The starting design was a 125-residue nanobody modelled against a DUF2059 domain-containing protein, whose sequence here may cover only one domain.

Target: MPRIQKLLLPLLFTAALAACDQKPTREEQILANLPLQEAYDHNIERMAALLTRTHPQLDAATISNVLRKHLTVEDQRQDLYKLYSEKNFSDAEFATIVAATHDPAKAKALEQTEEGKRLSDKLTGLMRETARDKKVQALAEQRMQQVEQELEKLEKPGA

Starting nanobody: QVQLQESGGGTVQPGGSLKLSCSAAPEEDVIIYLMGWFRQAPGQEREFVAGIRRSSGKTYYADSVKGRFTISRDNAMNAVYLQMNSVKAEDTAVYYCAAVLPFLLWLDLDDYIYWGQGTQVTVSS

This is the structural model for those sequences.
């Protein structure tokens, strides 16, 4: 799967990027064009599958519910706003990302171009730089500690 | 972002003991949430064996190894160890060290887990 599409759900959005007289904000464009809820659900499902291996007494649905309590769709929305902000991507760059998200053939064609390669590398670099941020990692670790505490309560007899 | 190197595999008699080691070389400022061991026997899916939280030292074991295997850590060496006691024929497998990063909602799962190359453990009489 192309790296740009790997970071987004395979479902296509049909929203137009340009509108006369009432240009949407970057945040409005993100909400309209990126499948936030579906990406969130997919990520939670994969995380829960991993945690069934360290918590075999709990089923995936129980683990998923605990994960959703501490890793919320609101948290993901805020992270996406920062990643795809106007600080990081121009309007033209963002429009290109959205078009690739909506059409796998366009994503493949884009990866064959110098602009597509540059954009893909830029997105990957921003994600990795964010992932290495000490505050981001500390918050993620704190959230996982909360998840683990709750899962442990559910594993105790009589829970 | 994390390089892992396992050692300590080999042949051991049923009822015997073996100690596996894994050292991690994380890139600067990368936090490891959990380190541990998975194993894979021929024709089987990779299964979890044991894990240890890097920060707290909390341990986790698959039911099949509880009471026989002990996982421990050395944070100064970025290392984890699997002490395998009372080994059985069914413990024969390739053992993989794994390092799990804290979950980030925008990353694919393949970007959370790093794997070593594997070390063979064979339990034979």
């Amino acid at each position: 799967m192309p790296r740009i599409q790997k970071l987004l759900l395979p479902l296509l959005f049909t929203a137009a990027l340009a509108a006369c007289d009432q240009k949407p904000t970057r945040e409005e464009q993100i909400l309209a064009n990126l499948p936030l809820q579906e990406a969130y659900d997919h990520n939670i499902e994969r995380m829960a599958a991993l945690l069934t291996r360290t918590h075999p007494q709990l089923d995936a649905a129980t683990i998923s519910n605990v994960l959703r309590k501490h890793l919320t769709v609101e948290d993901q929305r805020q992270d996406l706003y920062k990643l795809y902000s106007e600080k990081n991507f121009s309007d033209a760059e963002f429009a290109t990302i959205v078009a690739a998200t909506h059409d796998p053939a366009k994503a493949k064609a884009l990866e064959q171009t110098e602009e597509g390669k540059r954009l893909s590398d830029k997105l990957t670099g921003l994600m990795r730089e964010t992932a290495r941020d000490k505050k981001v990692q500390a918050l993620a670790e704190q959230r996982m500690q909360q998840v683990e505490q709750e899962l442990e309560k559910l594993e105790k007899p009589g829970a | 972002q994390v390089q892992l190197q396992e050692s300590g595999g080999g042949t051991v008699q049923p009822g015997g003991s073996l100690k596996l080691s894994c050292s991690a070389a994380p890139e600067e400022d990368v936090i490891i949430y959990l380190m541990g061991w998975f194993r894979q026997a021929p024709g089987q899916e990779r299964e979890f064996v044991a894990g240890i939280r890097r920060s707290s030292g909390k341990t986790y074991y698959a039911d099949s190894v509880k009471g026989r295997f002990t996982i421990s850590r050395d944070n100064a060496m970025n290392a984890v160890y699997l002490q395998m006691n009372s080994v059985k024929a069914e413990d024969t497998a390739v053992y993989y060290c794994a390092a799990v990063l804290p979950f980030l909602l925008w990353l694919d799962l393949d970007d959370y887990i790093y794997w070593g190359q594997g070390t063979q453990v064979t339990v034979s009489s």

Numbering is sequential along each chain. The nanobody's CDR3 lay against a mostly helical surface, with Phe103 among target Met47, Leu50, Leu51, Leu67 and Met144, while its Asp108 and Asp110 paired with target Arg46. CDR1 ran from target Arg132 to Glu148, with CDR2 and the framework adding contacts. All structures and outcomes were computed, and none was tested experimentally. Each mutant was made from the running best and replaced it only by ranking higher.

## Mutant 1

The nanobody received asparagine in place of Arg53, isoleucine in place of Leu104, glycine in place of Trp106 and isoleucine in place of Tyr112. The originals touched, respectively, target Glu148; Ala131; Asp79, Met127 and Thr130; and Met47.

The mutant ranked higher and became the running best. Ile104 added target Val136, while the other three positions lost most or all contact. Removing the bulky tryptophan may have let CDR3 settle, though no substitution was isolated.

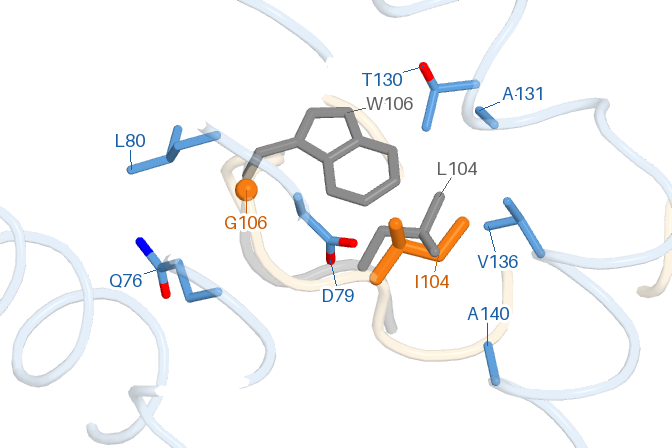
Glycine in place of Trp106 and isoleucine in place of Leu104 (old gray, new orange), near target Gln76, Ala131 and Val136 (blue). These views use one predicted model apiece and draw its polar contacts as dashes; the text goes by what most predictions agree on, which may be fewer bonds.

## Mutant 2

This mutant had asparagine in place of Tyr33, serine in place of Tyr60, glutamate in place of Leu107 and valine in place of Ile113. On the target, Tyr33 touched Leu51 and Met144 and hydrogen-bonded to Glu148, Tyr60 met Thr54, Leu107 met Met127 and Ala131, and Ile113 grazed Leu50.

A large predicted loss followed, and the nanobody could not be placed reliably. Losing Tyr33 or putting charge against nonpolar residues could have been responsible.

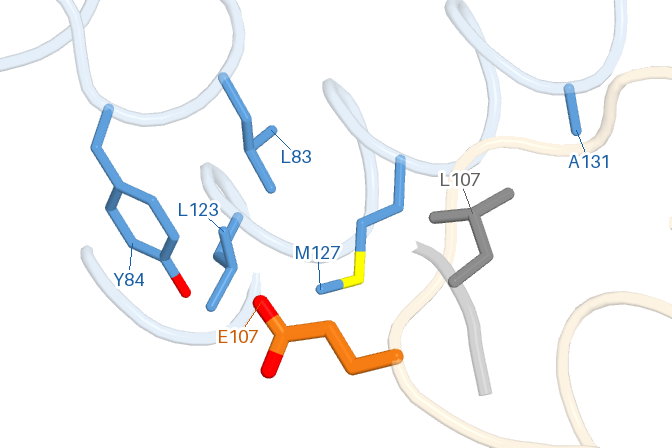
Glutamate in place of Leu107, overlaid on the earlier pose near target Met127 and Ala131.

## Mutant 3

Methionine in place of Leu105 accompanied aspartate in place of Gly106. The leucine had contacted target Tyr40, Leu71, Asp75 and Gln76, while the glycine brushed Gln76 and Leu80.

The ranking hardly moved. In a shifted pose, Met105 reached target Asp79 and Leu83 and Asp106 made only faint contacts, so gains perhaps offset losses.

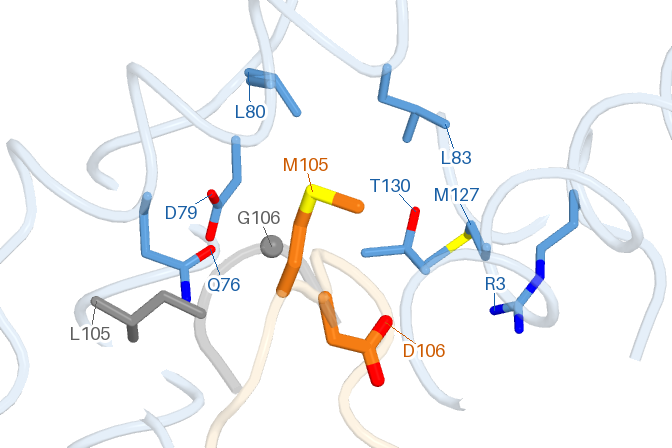
Methionine in place of Leu105 and aspartate in place of Gly106, near target Gln76, Asp79 and Leu83.

## Mutant 4

The substitutions were lysine in place of Tyr33, glutamate in place of Phe103, tryptophan in place of Leu105 and glutamate in place of Asp110. Their former target partners included, respectively, Glu148; Met47, Leu71 and Met144; Tyr40; and Arg46.

The calculation strongly disfavored this combination and gave no dependable pose. A charge in Phe103's hydrophobic pocket was one plausible cause.

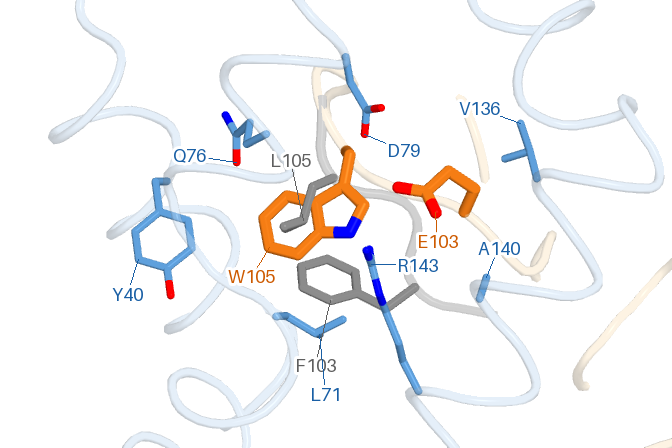
Tryptophan in place of Leu105 and glutamate in place of Phe103, with target Tyr40, Leu71 and Ala140.

## Mutant 5

Leucine was put in place of Ile104, which touched target Ala131 and Val136, and of Asp111, which grazed target Met127.

The predicted result was a tie. Leu104 kept both partners and added target Ala140, while Leu111 rested on target Met127. Position 104 apparently accepted either aliphatic isomer.

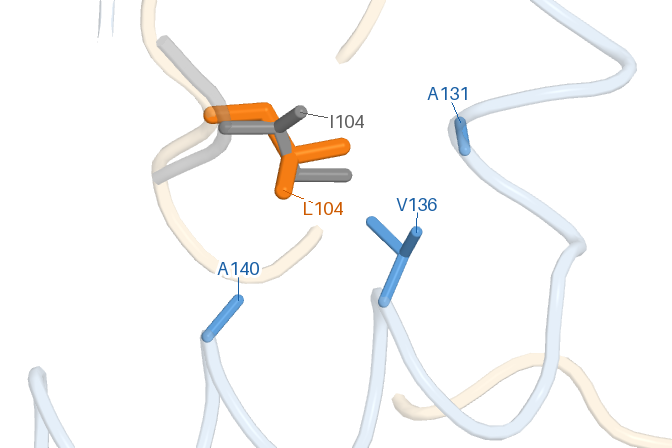
Leucine in place of Ile104, beside target Ala131, Val136 and Ala140.

## Mutant 6

Proline in place of Leu34 came with threonine in place of Ser55, serine in place of Tyr60 and arginine in place of Asp108. The first two originals had skimmed target Leu51 and Glu141/Gln145, respectively; Tyr60 touched target Thr54, and Asp108 paired with target Arg46.

This mutant ranked far lower. The nanobody shifted, bringing Thr55 to target Gln145, Ser60 to target Arg53 and Arg108 to target Met127. Reversing the charge facing Arg46 probably hurt, and proline may have distorted CDR1.

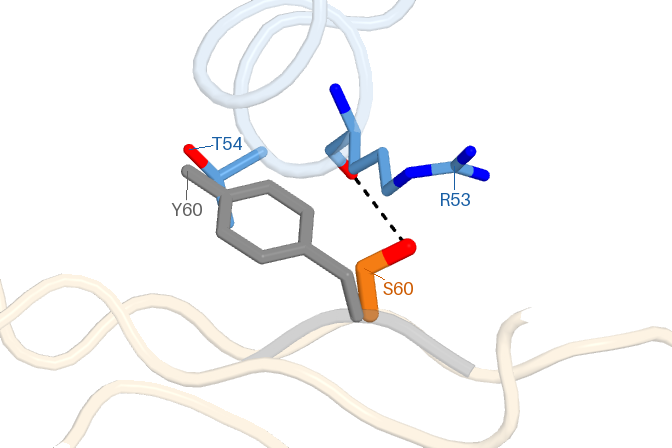
Serine in place of Tyr60 near target Arg53 and Thr54, with the old binder overlaid on the new pose.

## Mutant 7

The nanobody took asparagine in place of Val30, leucine in place of Asn53 and isoleucine in place of Leu101. Val30 had rested on target Arg132 and Gln137; the others brushed target Glu148 and Gln137, respectively.

The outcome was a predicted loss. Leu53 contacted target Glu148, but Asn30 retained little contact, and in the shifted pose Ile31 lost its backbone hydrogen bond to target Gln137, suggesting a loosened CDR1.

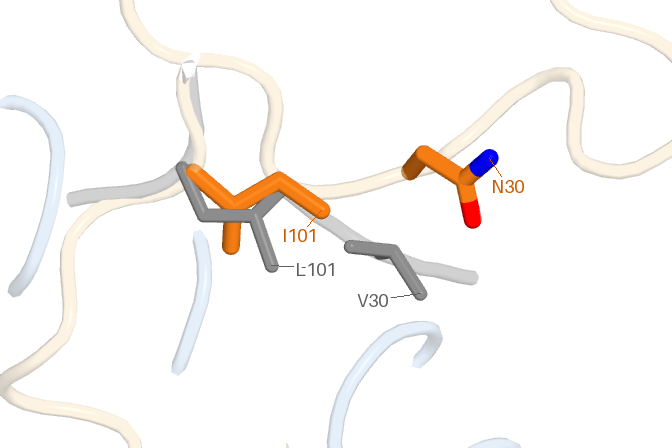
Asparagine in place of Val30 and isoleucine in place of Leu101, with the old binder overlaid on the new pose.

## Mutant 8

This mutant carried proline in place of Asp29, phenylalanine in place of Leu105, valine in place of Leu107 and threonine in place of Leu109. Asp29 had grazed target Gln137, and the leucines' target partners included Tyr40, Met127 and Met47, respectively.

It ranked lower. In the altered pose, Phe105 moved to target Met127, Val107 moved to target Pro35, and Thr109 disengaged. Reshaping three leucines together probably spoiled CDR3's fit.

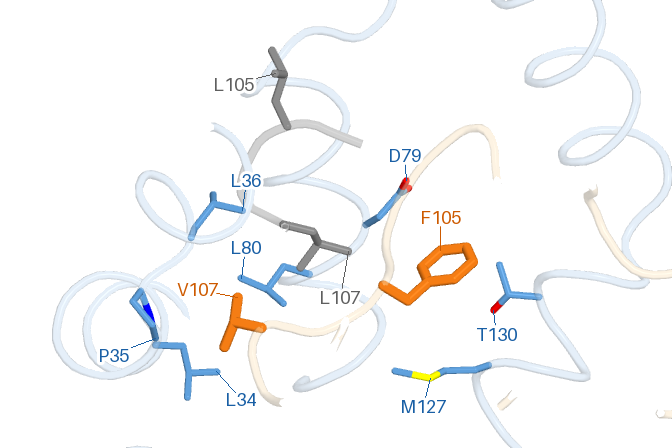
Phenylalanine in place of Leu105 and valine in place of Leu107 near target Pro35 and Met127, with the old binder overlaid on the new pose.

## Mutant 9

Tyrosine in place of Leu34 was paired with methionine in place of Phe103. The leucine had skimmed target Leu51, and the phenylalanine contacted target Met47, Leu71 and Met144.

The pair was disfavored by the calculation. Tyr34 hydrogen-bonded to target Glu148, and Met103 touched target Met47, Leu51 and Met144. A flexible chain may have filled that pocket less well than a ring.

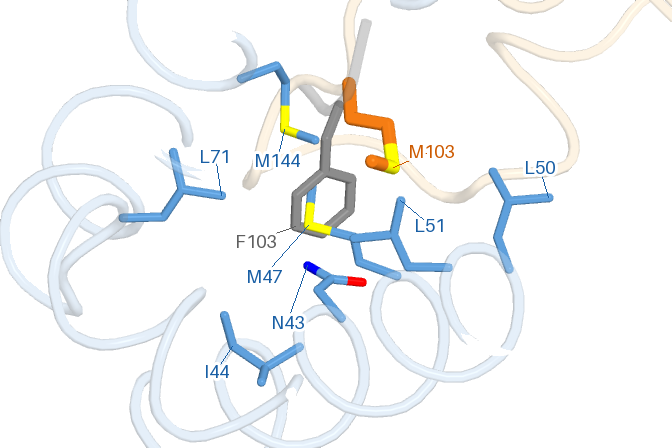
Methionine in place of Phe103, among target Met47, Leu51, Leu71 and Met144.

## Mutant 10

Isoleucine in place of Val30 joined glutamine in place of Asp111. Val30 had touched target Arg132 and Gln137, while Asp111 scarcely reached target Met127.

A predicted gain made this the running best. Ile30 kept target Arg132, Gln111 lay against target Met127, and both Gln111 and nanobody Tyr114 hydrogen-bonded to target Arg128. Because leucine at 111 had brought no gain, glutamine's polar tip may have mattered, though Ile30 could have contributed.

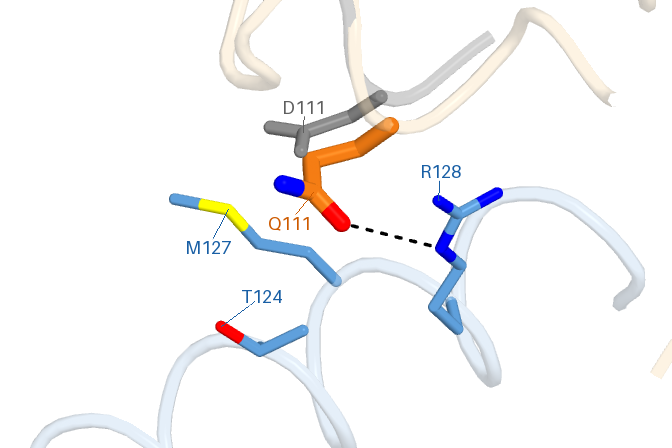
Glutamine in place of Asp111, beside target Met127 and Arg128.

## Mutant 11

The sole substitution was isoleucine in place of Val100, which contacted target Leu50.

The calculation rated the two designs about equally. Ile100 met the same leucine, its extra carbon finding no new partner.

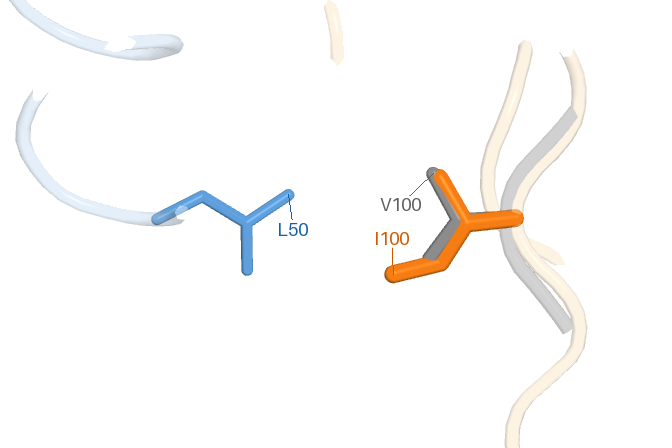
Isoleucine in place of Val100, against target Leu50.

## Mutant 12

Phenylalanine in place of Tyr60 came with arginine in place of Tyr114. Tyr60 had touched target Thr54, and Tyr114 had hydrogen-bonded to target Arg128.

The mutant ranked lower. Phe60 kept its contact, but Arg114 had no steady partner, and nanobody Asp108 lost its salt bridge to target Arg46. Repulsion between the new arginine and target Arg128 was a possible cause.

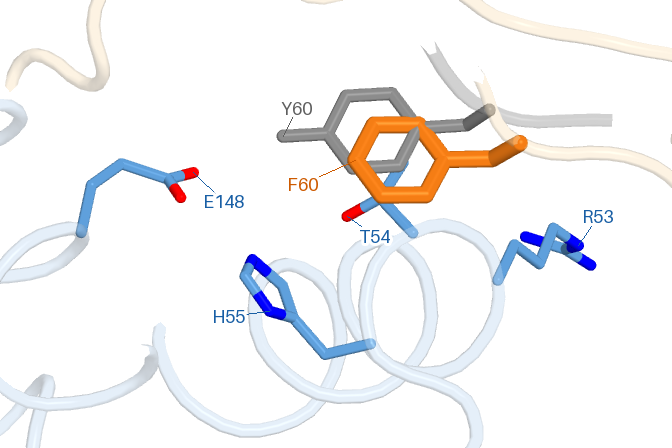
Phenylalanine in place of Tyr60, near target Thr54 and Glu148.

## Mutant 13

Alanine was introduced in place of Leu105, which contacted target Tyr40, Ile44, Met47, Leu71 and Gln76 and made a backbone hydrogen bond to Asn43.

The calculation favored this substitution, and it was carried forward. Ala105 kept the hydrogen bond and target Tyr40, while nanobody Phe103 moved toward target Asn43 and Ile44. The smaller side chain probably eased crowding.

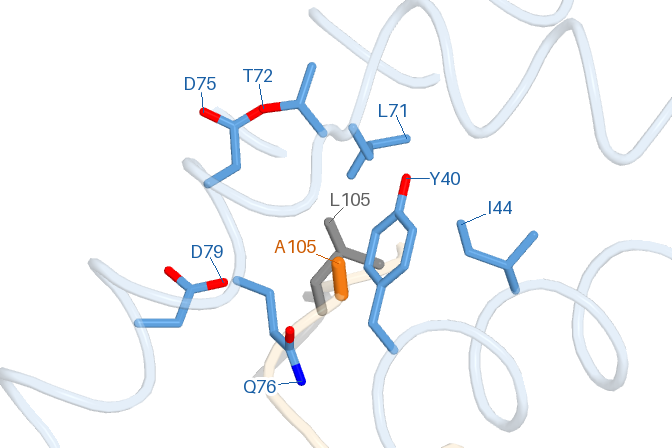
Alanine in place of Leu105, near target Tyr40, Leu71 and Gln76.

## Mutant 14

Lysine was tested in place of Gly106, which lightly touched target Asn43, Gln76, Asp79 and Leu80.

The predicted loss was large. Lys106 only brushed target Gln76, the pose shifted and CDR1 lost contacts. Since aspartate had been tolerated in an earlier background, lysine's length or positive charge was the likely problem.

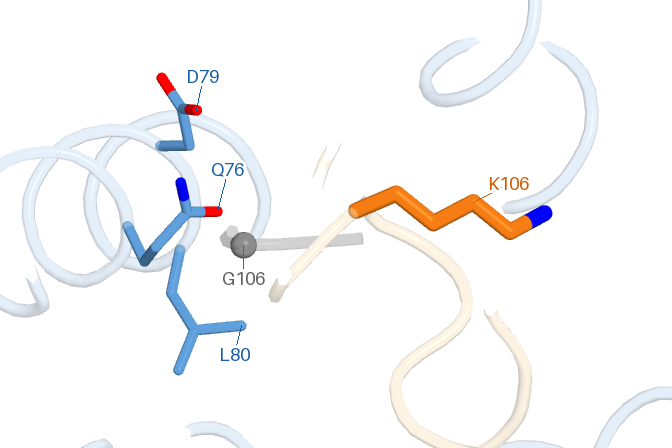
Lysine in place of Gly106, near target Gln76, Asp79 and Leu80.

## Mutant 15

Arginine in place of Pro102 accompanied histidine in place of Tyr114. Pro102 had sat against target Ala140 and Glu141; Tyr114 by then only skimmed target Arg128 and Arg132.

The pair ranked much lower. Arg102 formed a salt bridge with target Glu141, but His114 made no steady contact, and the displaced CDR1 lost its bonds to target Lys134 and Gln137. Proline's rigidity may have been holding CDR3 in shape.

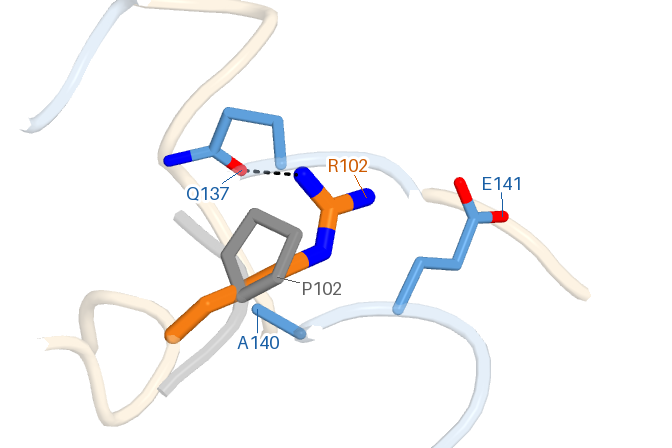
Arginine in place of Pro102, beside target Gln137, Ala140 and Glu141.

## Mutant 16

The nanobody received leucine in place of both Glu27 and Tyr33, and tyrosine in place of Leu109. On the target, Glu27 had grazed Arg132, Tyr33 engaged Met47, Leu51, Met144 and Glu148, and Leu109 met Arg46 and Met47.

The calculation heavily disfavored the mutant. In a changed pose, Leu33 kept only target Met144 and Tyr109 moved to target His42. Losing Tyr33's ring and hydrogen bond probably contributed.

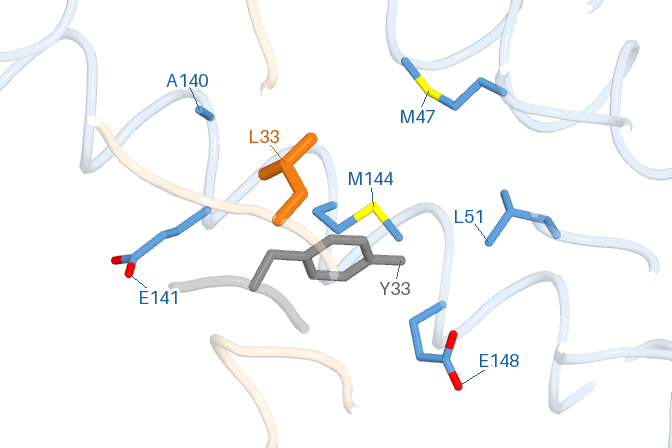
Leucine in place of Tyr33, near target Leu51, Met144 and Glu148.

## Mutant 17

CDR2 took glycine in place of Arg54, arginine in place of Ser55 and threonine in place of Tyr60. Arg54 had no steady partner, Ser55 brushed target Glu141 and Gln145, and Tyr60 touched target Thr54.

Ranking higher, this mutant became the running best. Arg55 formed a salt bridge with target Glu141 and lay along Gln145, Thr60 kept target Thr54, and Gly54 stayed unengaged. The added charge pair was a plausible explanation, though it was not tested alone.

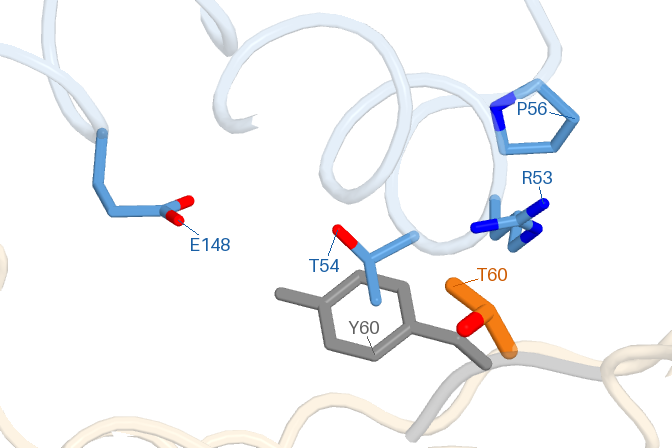
Threonine in place of Tyr60, beside target Arg53 and Thr54.

## Mutant 18

Glycine in place of both Ile30 and Tyr33 was combined with tyrosine in place of Arg55. The originals engaged, respectively, target Arg132; Leu51, Met144 and Glu148; and Glu141 and Gln145.

A steep predicted loss resulted, with no trustworthy pose. Stripping two CDR1 side chains and a salt bridge probably removed too much support.

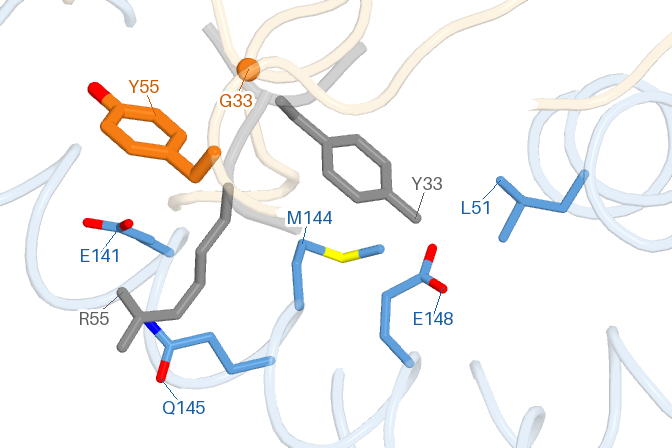
Tyrosine in place of Arg55 and glycine in place of Tyr33, overlaid on the earlier pose near target Glu141, Met144 and Glu148.

## The resulting design

Mutant 17, which also carried the substitutions of mutants 1, 10 and 13, was the overall best. It ranked far above the start and had a confidently predicted interface.

Final nanobody: QVQLQESGGGTVQPGGSLKLSCSAAPEEDIIIYLMGWFRQAPGQEREFVAGINGRSGKTTYADSVKGRFTISRDNAMNAVYLQMNSVKAEDTAVYYCAAVLPFIAGLDLDQIIYWGQGTQVTVSS

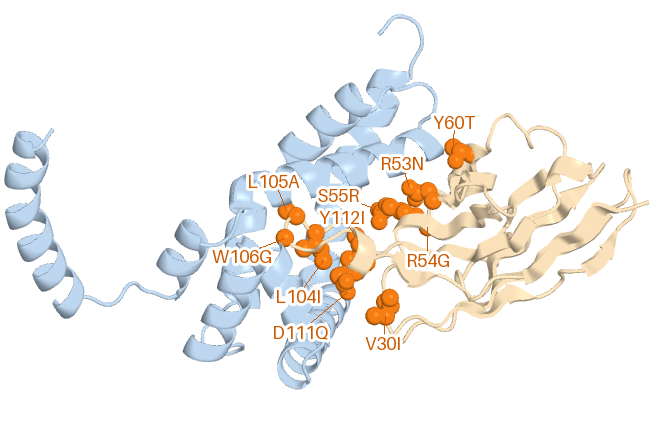
The final complex, with the target pale blue, the nanobody pale orange and the changed side chains as orange spheres.

The predictions favored a binder with phenylalanine at 103, in the pocket around target Met47, Leu51 and Met144, and tyrosine at 33, reaching target Glu148. Every mutant replacing either ranked lower, although each carried other substitutions. Around them, the favored CDR3 had proline at 102, aliphatic residues at 104, 107 and 109, and small residues at 105 and 106, with backbone hydrogen bonds to target Asn43 and Asp79.

At the rim, the favored design matched charges, pairing binder Asp108 and Asp110 with target Arg46, Asp29 with target Lys134, Arg55 with target Glu141, and Lys58 with target Glu155. The predictions argued most directly against lysine at 106. Less certainly, they disfavored aromatic bulk at 105, acidic residues at 103 or 107, and arginine at 102, 108 or 114.